# Reading an antibody interface on a Roadblock/LAMTOR2 protein

A proline stood out in the binding site, marking where a long loop turned into a helix. It belonged to a Roadblock/LAMTOR2 domain-containing protein from Nitrososphaerota incertae sedis, the target for this series of antibody Fv variants. All structures and binding outcomes here were predicted by a computer model, and none was measured.

Target sequence, possibly one domain of the protein: MESEKYHKIYETIQNIDSKIRFITIIDYEGRLLFGGQKEGVSNYLKPDHQKESLRHAMDAWKLRDKFSNYIGKGKYAVVEYEKIKRISIPFEENKMIYLTTEVDADHQSIVNSILKLVE

Starting antibody: VH: QITLKESGPTLVKPTQTLTLTCTFSGFSAPHFNFKVSWIRQPPGKALEWLASINYKDKTTNNPSLKSRLTVTKDTSKNQVVLTMTNMDPVDTATYYCARVLNFDMQYVGLDVWGQGTLVTVSS VL: DIQMTQSPSSLSTSVGDRVTITCRASQGILHYLAWYQQKPGKAPKLLIYAADSLLSGVASRFSGSGSGTDFTFTISSLQPEDVATYFCQQYQSTPWTFGQGTKLEIK

Predicted structure:
Amino acid sequence: MESEKYHKIYETIQNIDSKIRFITIIDYEGRLLFGGQKEGVSNYLKPDHQKESLRHAMDAWKLRDKFSNYIGKGKYAVVEYEKIKRISIPFEENKMIYLTTEVDADHQSIVNSILKLVE
Amino acid sequence: QITLKESGPTLVKPTQTLTLTCTFSGFSAPHFNFKVSWIRQPPGKALEWLASINYKDKTTNNPSLKSRLTVTKDTSKNQVVLTMTNMDPVDTATYYCARVLNFDMQYVGLDVWGQGTLVTVSS
Amino acid sequence: DIQMTQSPSSLSTSVGDRVTITCRASQGILHYLAWYQQKPGKAPKLLIYAADSLLSGVASRFSGSGSGTDFTFTISSLQPEDVATYFCQQYQSTPWTFGQGTKLEIK
């Protein structure tokens, strides 16, 4: 049931833009609930580094969330590296949608589409 | 404990269709990380990947054999089925099914293999 | 298709010796390389994934290194039970392809 919901979300996000590389749904502990590497696209990170990257994204989000009582709930974060962009979007009360894109992706268009999907 | 076991005929005549069944246990076919592959090894030769099937029944076939291969899954029976048409003596090999290992969303190799079944193609 | 070329094709050495086997991909495959051990009459056994990551339960004398196109598999001190054929395999893109194997023997 919950896996089927996540599958539909994953498939919808995958189809937003051809420059999306990786899509996951993680819990507030940084554990993978659903997702993976887009078919045909290699991951630059080895499995252990990818797991650490997800934990890092959630930890960074928690730090930013400290100020939400004053300036409002965080909506998304985009971090650009030379080879990829890492995008974090809060999902439900205790989850995150985490994805990566090609560096030349239109991340604002992708984010806007995902925000409409999860409202 | 994760296991896989191949079953099917051990002798096939040229031009016939081979059907092999992989029966697995200890891991879940509906899980999004599910992937099983078929691999063969001719006697004394290198391994050759044939095809894979994922949790949504999406298949990827080796292009050198593409029109000859069909892979299906029966989730209720924990089975993956390989069908290979127009068999030829060069297709004589040990056929394996194997689980594709997944660590944190990456597929990283074939970690659990069946014992294999030798299929001989001769007239 | 990505071709995987192993060297040497066979190797005979002594217990306790360091063993090195190389594998070259015909194009870059990042870290998408696995090493397998196969004993006669048995299915392959996965030892190393992601070029250098040792699978849980595999002896620490086995190691891997490399990225891109050039990869190395090492047994730091050969044991009698290590007599087998060793294969590399790329899994970056389909068709997944295997090296032709290196037969390791003890003299």
């Amino acid at each position: 049931m919950e896996s089927e919901k996540y599958h539909k979300i994953y498939e919808t996000i995958q189809n937003i833009d051809s420059k999306i590389r990786f899509i996951t749904i993680i819990d507030y502990e940084g554990r993978l609930l659903f997702g993976g590497q887009k078919e045909g696209v290699s991951n630059y990170l080895k499995p252990d580094h990818q797991k650490e990257s997800l934990r890092h994204a959630m930890d960074a989000w928690k730090l930013r969330d400290k100020f939400s009582n004053y300036i409002g709930k965080g909506k998304y974060a985009v971090v650009e590296y030379e080879k990829i962009k890492r995008i974090s979007i809060p999902f439900e009360e205790n989850k995150m949608i985490y994805l990566t894109t090609e560096v030349d992706a239109d991340h604002q268009s992708i984010v806007n589409s995902i925000l409409k999907l999860v409202e | 404990q994760i296991t896989l076991k191949e079953s099917g005929p051990t002798l096939v005549k040229p031009t016939q269709t081979l059907t092999l069944t992989c029966t697995f246990s200890g891991f879940s076919a509906p899980h999004f990380n599910f992937k099983v592959s078929w691999i063969r090894q001719p006697p004394g030769k290198a391994l050759e990947w044939l095809a894979s099937i994922n949790y949504k029944d999406k298949t990827t076939n080796n292009p050198s054999l593409k029109s000859r291969l069909t892979v299906t899954k029966d989730t209720s029976k924990n089975q993956v089925v390989l069908t290979m048409t127009n068999m030829d003596p060069v297709d004589t090999a040990t056929y394996y099914c194997a689980r594709v290992l997944n660590f944190d969303m990456q597929y990283v190799g074939l970690d659990v293999w069946g014992q294999g079944t030798l299929v001989t193609v001769s007239s | 298709d990505i071709q995987m070329t192993q060297s040497p094709s066979s190797l005979s050495t002594s217990v306790g010796d360091r063993v090195t086997i190389t594998c070259r991909a015909s194009q870059g495959i990042l870290h998408y390389l696995a090493w397998y051990q196969q004993k006669p009459g048995k299915a392959p056994k996965l030892l190393i994934y992601a070029a250098d990551s040792l699978l849980s339960g595999v002896a620490s004398r086995f190691s891997g290194s490399g990225s891109g196109t050039d990869f190395t598999f090492t047994i730091s001190s050969l044991q009698p039970e290590d007599v087998a054929t060793y294969f590399c395999q790329q899994y970056q893109s389909t068709p997944w392809t295997f090296g032709q194997g290196t037969k390791l023997e003890i003299k």

Numbering runs sequentially along each chain and follows no antibody scheme. Antibody residues are labelled VH or VL, and unlabelled residues belong to the target.

In the starting design, CDR-H3 reached Gly35, Gly36 and the stretch from Asn43 to Pro47. Other VH residues met His7, Glu39 and the hydrophobic run of Leu32, Leu33 and Phe34, while VL lay along the loop from Ser42 to Lys46. Each round was built on, and compared with, the working design, meaning the best variant so far.

## Round 1: VH 103 and 104

Mutating VH phenylalanine 103 to leucine and VH aspartate 104 to isoleucine, both in CDR-H3, was predicted to improve binding greatly.

VH Asp104 had only grazed Leu32, Gln50 and Lys51, whereas isoleucine settled against these and Pro47. VH Leu103 touched Pro47 as the phenylalanine had, and VH Phe32 lost contact with Leu32. A nonpolar side chain probably suited this surface of leucine, proline and the carbon stems of glutamine and lysine, although neither mutation was tested alone. Both entered the working design.

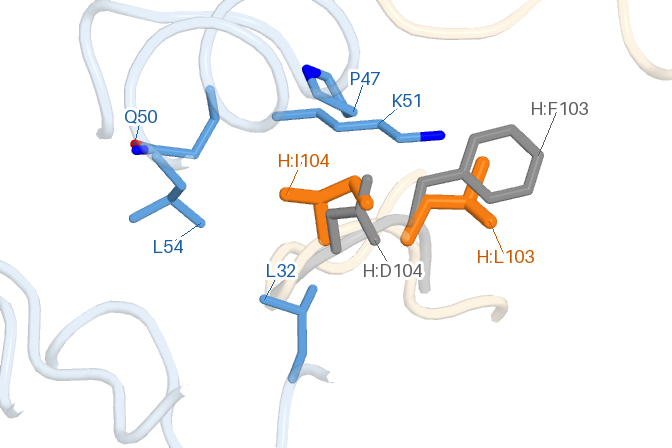
VH aspartate 104 to isoleucine and phenylalanine 103 to leucine near Leu32, Pro47, Gln50 and Lys51, with old side chains gray, new ones orange and target residues blue. Dashes in these pictures mark polar contacts in a single prediction; the text goes by what most predictions agree on, which may be fewer bonds.

## Round 2: VH 32 and VL 49

This round paired VH phenylalanine 32 to proline, in CDR-H1, with VL tyrosine 49 to valine, in the framework. The predicted effect was negative.

VH Phe32 had covered Leu33 and Phe34, but proline reached only Phe34. VL Tyr49 had brushed Pro47, while valine made no lasting contact. Losing either ring could have mattered, as could proline's constraint on the backbone. The pair was discarded.

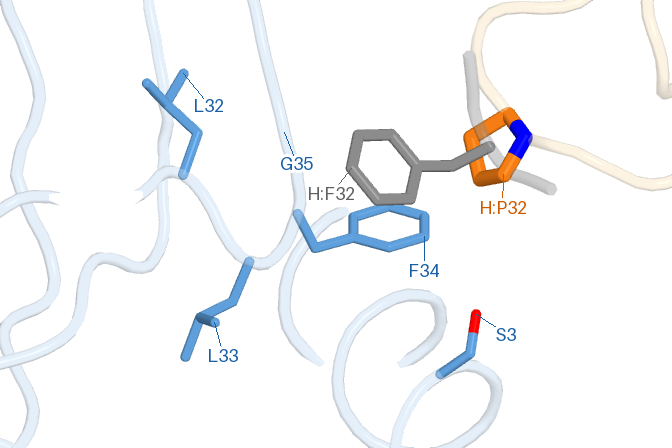
VH phenylalanine 32 to proline, beside Leu32, Leu33 and Phe34 of the target.

## Round 3: VH 104 and 105

With VH isoleucine 104 changed to tryptophan and VH methionine 105 to isoleucine, the variant was superior by the score.

The tryptophan kept Leu32 and Lys51, gave up Pro47 and extended to Leu54, while its backbone hydrogen-bonded to Gln50. VH Ile105 retained the methionine's contacts with Phe22, Leu32, Gly35 and Gly36, exchanging Phe34 for Thr24. Elsewhere, VH Phe32 picked up Gly35 and VL His31 picked up Tyr44. The broad indole ring may have covered the helix more fully, but credit belonged to the pair, which was carried forward.

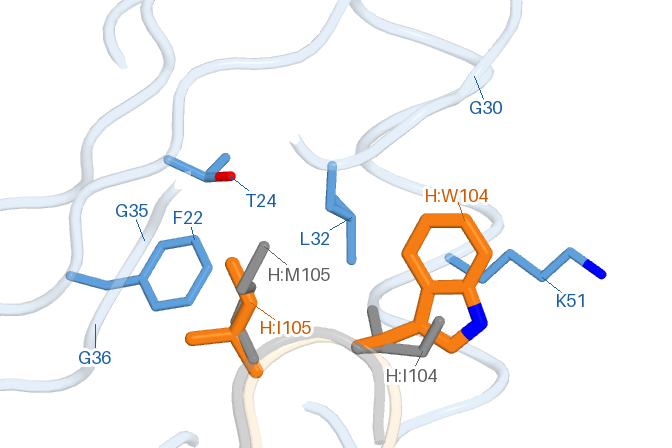
VH isoleucine 104 to tryptophan and methionine 105 to isoleucine, with Phe22, Thr24, Leu32 and Lys51 of the target.

## Round 4: VH 58

In CDR-H2, VH lysine 58 to leucine left predicted binding about the same.

The lysine had formed a salt bridge with Glu39, which leucine hardly reached. That bridge apparently contributed little, perhaps because the attraction barely repaid the cost of taking both charges away from water. The working design kept its lysine.

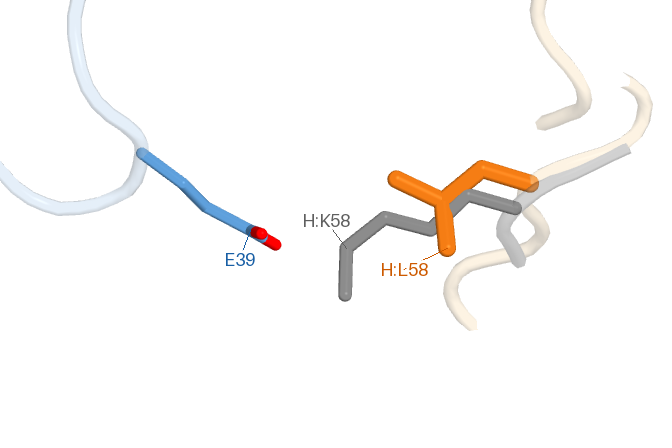
VH lysine 58 to leucine, opposite the target's Glu39.

## Round 5: VH 104

VH tryptophan 104 to glutamate was expected to hurt binding severely.

Glutamate lay against Leu32, Pro47, Gln50 and Lys51, but lacked the tryptophan's reach to Leu54 and its backbone hydrogen bond to Gln50. VH Phe32 also lost Gly35, and VH Ile105 lost Thr24. Despite the nearby Lys51, no salt bridge appeared, suggesting that this patch rewarded nonpolar coverage more than an opposite charge. Tryptophan stayed.

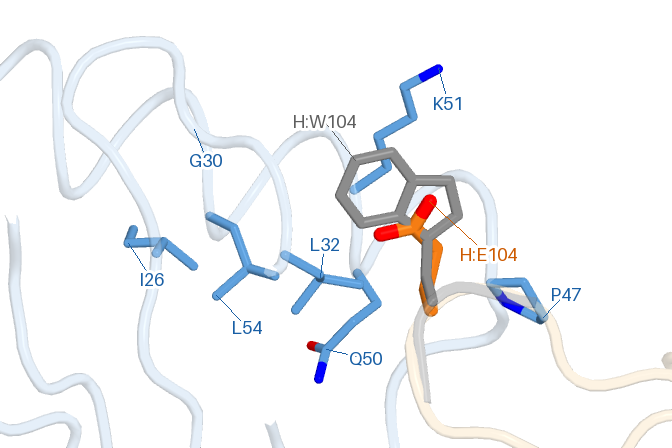
VH tryptophan 104 to glutamate, among the target's Leu32, Pro47, Gln50, Lys51 and Leu54.

## Round 6: VH 32

The single mutation of VH phenylalanine 32 to leucine gave a variant that was inferior by the score.

The ring had spanned Leu33, Phe34 and Gly35, whereas leucine held only Phe34. VH Tyr55 slipped off Phe34, although VH Val108 gained Pro47. As with proline earlier, being nonpolar seemed insufficient without the breadth of the aromatic ring. The mutation was not kept.

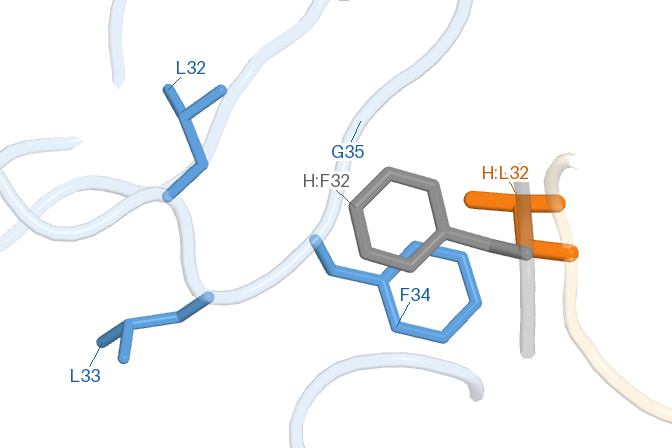
VH phenylalanine 32 to leucine, along the target stretch from Leu32 to Gly35.

## Round 7: VL 31

Changing VL histidine 31 to aspartate, in CDR-L1, was predicted to impair binding sharply.

Histidine had rested on Tyr44, Leu45 and Lys46, while aspartate merely skimmed Lys46. VL Gln92 lost its hydrogen bond to Ser42, and VL Tyr49 gained packing against Pro47. An acid beside a lysine can look attractive, but the short carboxylate probably could not replace a ring fitted against the loop. The working design was unchanged.

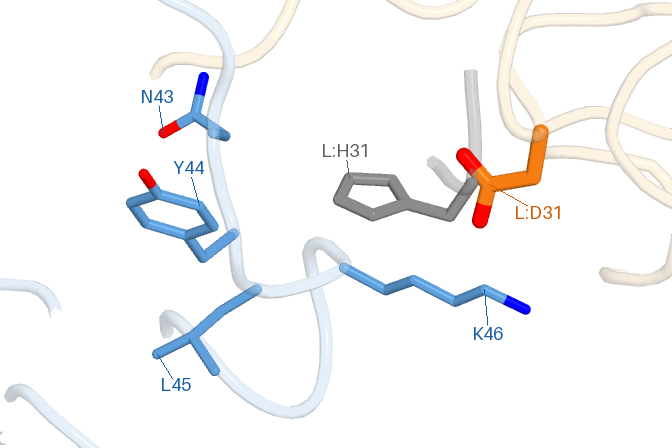
VL histidine 31 to aspartate, beside the target loop from Asn43 to Lys46.

## Round 8: VH 103

For VH leucine 103 to methionine, the predicted effect was neutral.

Both side chains leaned on Pro47, as the original phenylalanine had. This contact seemed to accept hydrophobic groups of different shapes, and leucine remained in place.

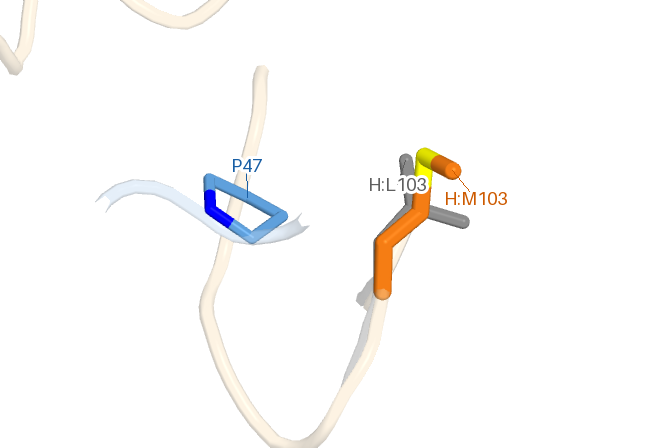
VH leucine 103 to methionine, next to the target's Pro47.

## Round 9: VH 32 and VL 31

VH phenylalanine 32 to arginine was combined with VL histidine 31 to asparagine, and the predicted effect was strongly negative.

The model could not place this antibody reliably, so no new contacts could explain the result. The mutations removed the rings that had covered Leu33 to Gly35 and Tyr44 to Lys46. Earlier rounds had shown both positions to be sensitive, but their shares here were unknown. Neither mutation was retained.

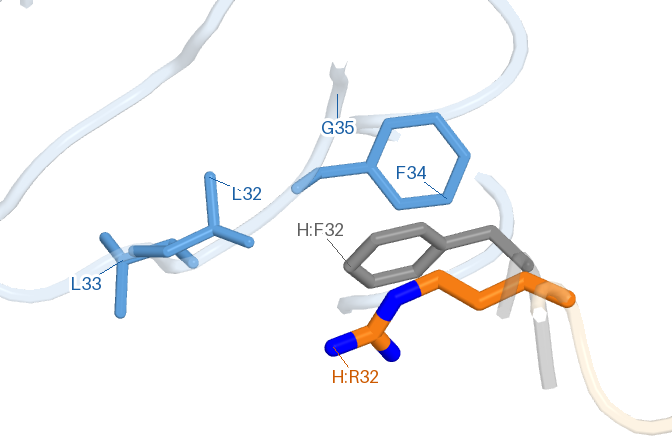
VH phenylalanine 32 to arginine, shown with Leu32, Leu33, Phe34 and Gly35 of the target.

## Round 10: VH 105 and VL 32

Together, VH isoleucine 105 to arginine and VL tyrosine 32 to methionine, the latter in CDR-L1, were expected to hurt binding greatly.

Arginine stayed on Gly35 and Gly36 and hydrogen-bonded to the Gly35 backbone, but left Phe22, Thr24 and Leu32. Methionine touched Ser42 and Asn43 without the tyrosine's hydrogen bond to the Asn43 backbone. VL His31 gained a bond to that backbone while losing Tyr44, VH Trp104 gained Pro47 while losing its bond to Gln50, and VH Tyr55 left Phe34.

A bulky charge near a largely nonpolar patch, the missing tyrosine hydroxyl, or both could have been responsible. The pair was dropped.

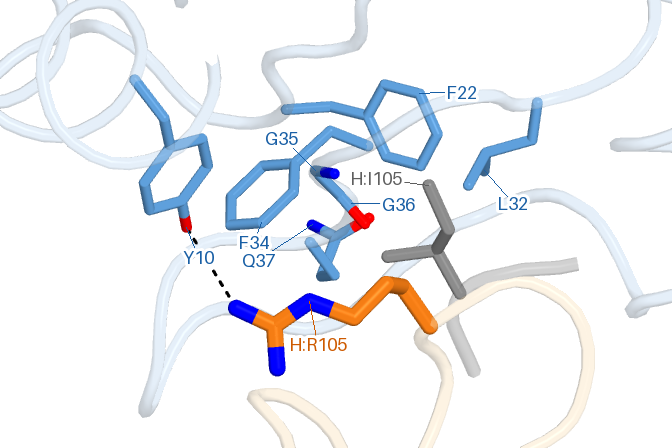
VH isoleucine 105 to arginine, near the target's Phe22, Leu32, Gly35 and Gly36.

## Round 11: VH 106 and VL 31

A variant carrying VH glutamine 106 to tyrosine, in CDR-H3, and VL histidine 31 to leucine was far inferior by the score.

VH Gln106 had contacted Asn43 and Pro47 and hydrogen-bonded to the backbone of Leu45, on the same loop that VL His31 covered. No trustworthy arrangement of the new complex emerged, so a disrupted hold on that loop was only a plausible explanation. Both original residues stayed.

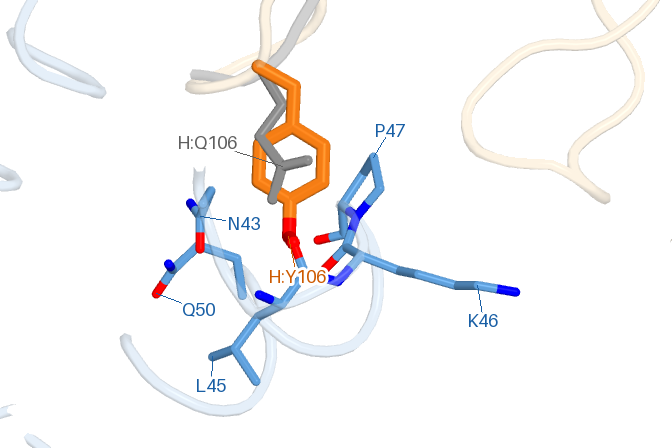
VH glutamine 106 to tyrosine, shown with the target's Asn43, Leu45, Lys46 and Pro47.

## Round 12: VH 105

Mutating VH isoleucine 105 to glycine was predicted to improve binding.

The side-chain packing against Phe22, Thr24, Leu32, Gly35 and Gly36 disappeared, and a hydrogen bond formed between the backbones of VH Gly105 and Gln37. VH Lys35 replaced VH Lys58 as the salt-bridge partner of Glu39. VL His31 traded Tyr44 for a hydrogen bond to the Asn43 backbone, and VH Trp104 lost its backbone bond to Gln50.

Glycine's small size and flexibility may have let CDR-H3 settle in a way that larger residues prevented, outweighing the lost packing. It joined the working design.

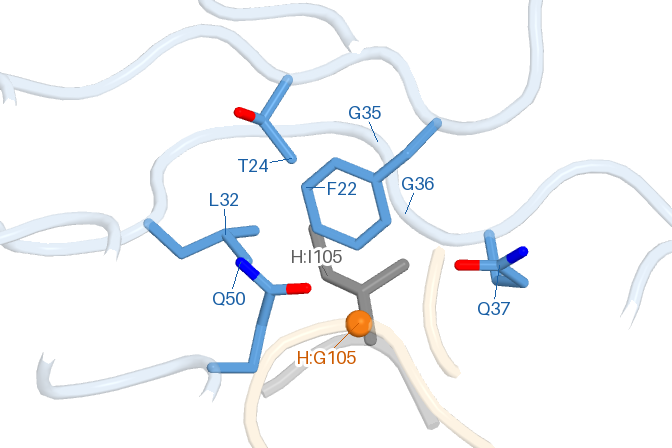
VH isoleucine 105 to glycine, with Phe22, Thr24, Leu32 and Gly35 to Gln37 of the target.

## Round 13: VH 104 and VL 49

The mutations were VH tryptophan 104 to arginine and VL tyrosine 49 to tryptophan. Their predicted effect was large and negative.

VH Trp104 had covered Leu32, Gln50, Lys51 and Leu54. Arginine met only Pro47 and Lys51, bringing its positive charge close to the lysine's. VL Trp49 made fuller contact with Pro47 than tyrosine had, and VL His31 returned to Tyr44 at the expense of its bond to Asn43. Repulsion and lost coverage at VH 104 were likely causes, though the mutations were not separated. Neither was carried forward.

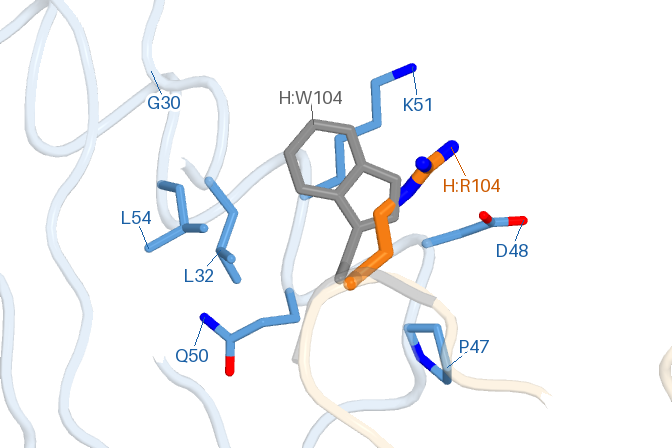
VH tryptophan 104 to arginine, facing the target's Leu32, Pro47, Gln50, Lys51 and Leu54.

## Round 14: VH 105

VH glycine 105 to glutamate was predicted to impair binding severely.

Glutamate lay against Phe22, Leu32, Gly35 and Gly36 and hydrogen-bonded to Thr24 and the Gly35 backbone. However, the backbone bond to Gln37 vanished, along with the VH Lys35 bridge to Glu39 and the VH Tyr55 hydrogen bond to His7. The added contacts probably could not pay for burying a charge and disturbing the surrounding fit. Glycine was retained.

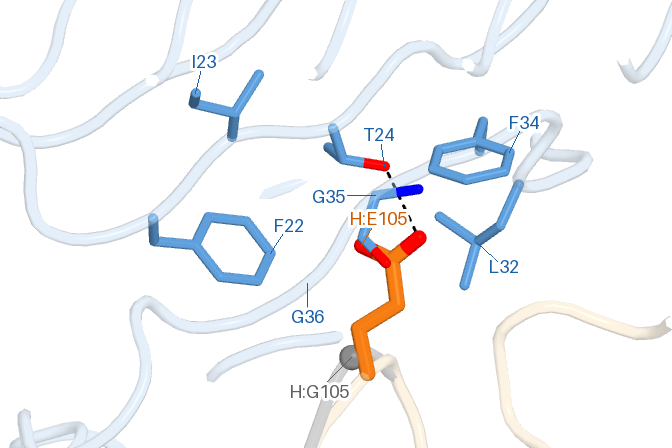
VH glycine 105 to glutamate, near Phe22, Thr24, Leu32, Gly35 and Gly36 of the target.

## The final design

The best design overall came from round 12 and was far superior to the start by the score. It carried VH phenylalanine 103 to leucine, VH aspartate 104 to tryptophan and VH methionine 105 to glycine, and its interface was modelled with confidence.

Final antibody: VH: QITLKESGPTLVKPTQTLTLTCTFSGFSAPHFNFKVSWIRQPPGKALEWLASINYKDKTTNNPSLKSRLTVTKDTSKNQVVLTMTNMDPVDTATYYCARVLNLWGQYVGLDVWGQGTLVTVSS VL: DIQMTQSPSSLSTSVGDRVTITCRASQGILHYLAWYQQKPGKAPKLLIYAADSLLSGVASRFSGSGSGTDFTFTISSLQPEDVATYFCQQYQSTPWTFGQGTKLEIK

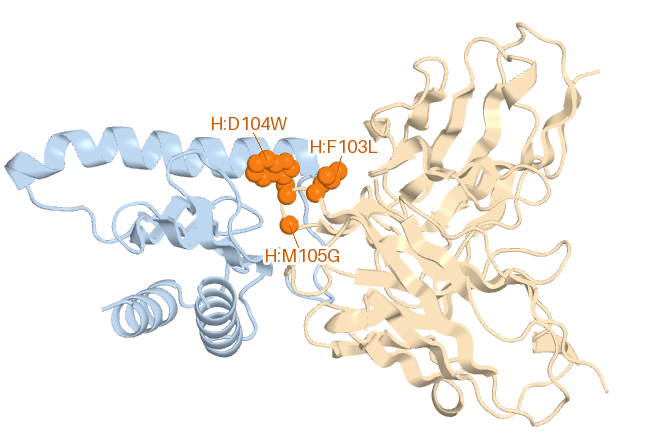
The whole final complex, with the target pale blue, the antibody pale orange and side chains that differ from the start as orange spheres.

## What this target wants from a binder

In CDR-H3, the predictions favored a hydrophobic residue at VH 103 against Pro47, with leucine and methionine about equal. They favored tryptophan at VH 104, spanning Leu32 and the helix at Gln50, Lys51 and Leu54, and glycine at VH 105, pairing with the Gln37 backbone.

On either side, they favored rings: VH Phe32 over Leu32 to Gly35, and VL His31 against Leu45 and Lys46. VH Gln106 and VL Tyr32 supplied hydrogen bonds to the target backbone, though neither was mutated alone. VH Lys35, VH Tyr55, VL Asp52 and VL Gln92 made polar contacts with Glu39, His7, Lys46 and Ser42, respectively, but their importance went untested.

The predictions disfavored variants with a charge at VH 104 or VH 105, a smaller side chain at VH 32, or any of the tested replacements for VL His31. Close shape fit and hydrogen bonds to the target backbone appeared to serve better than placing new acids beside the target's lysines.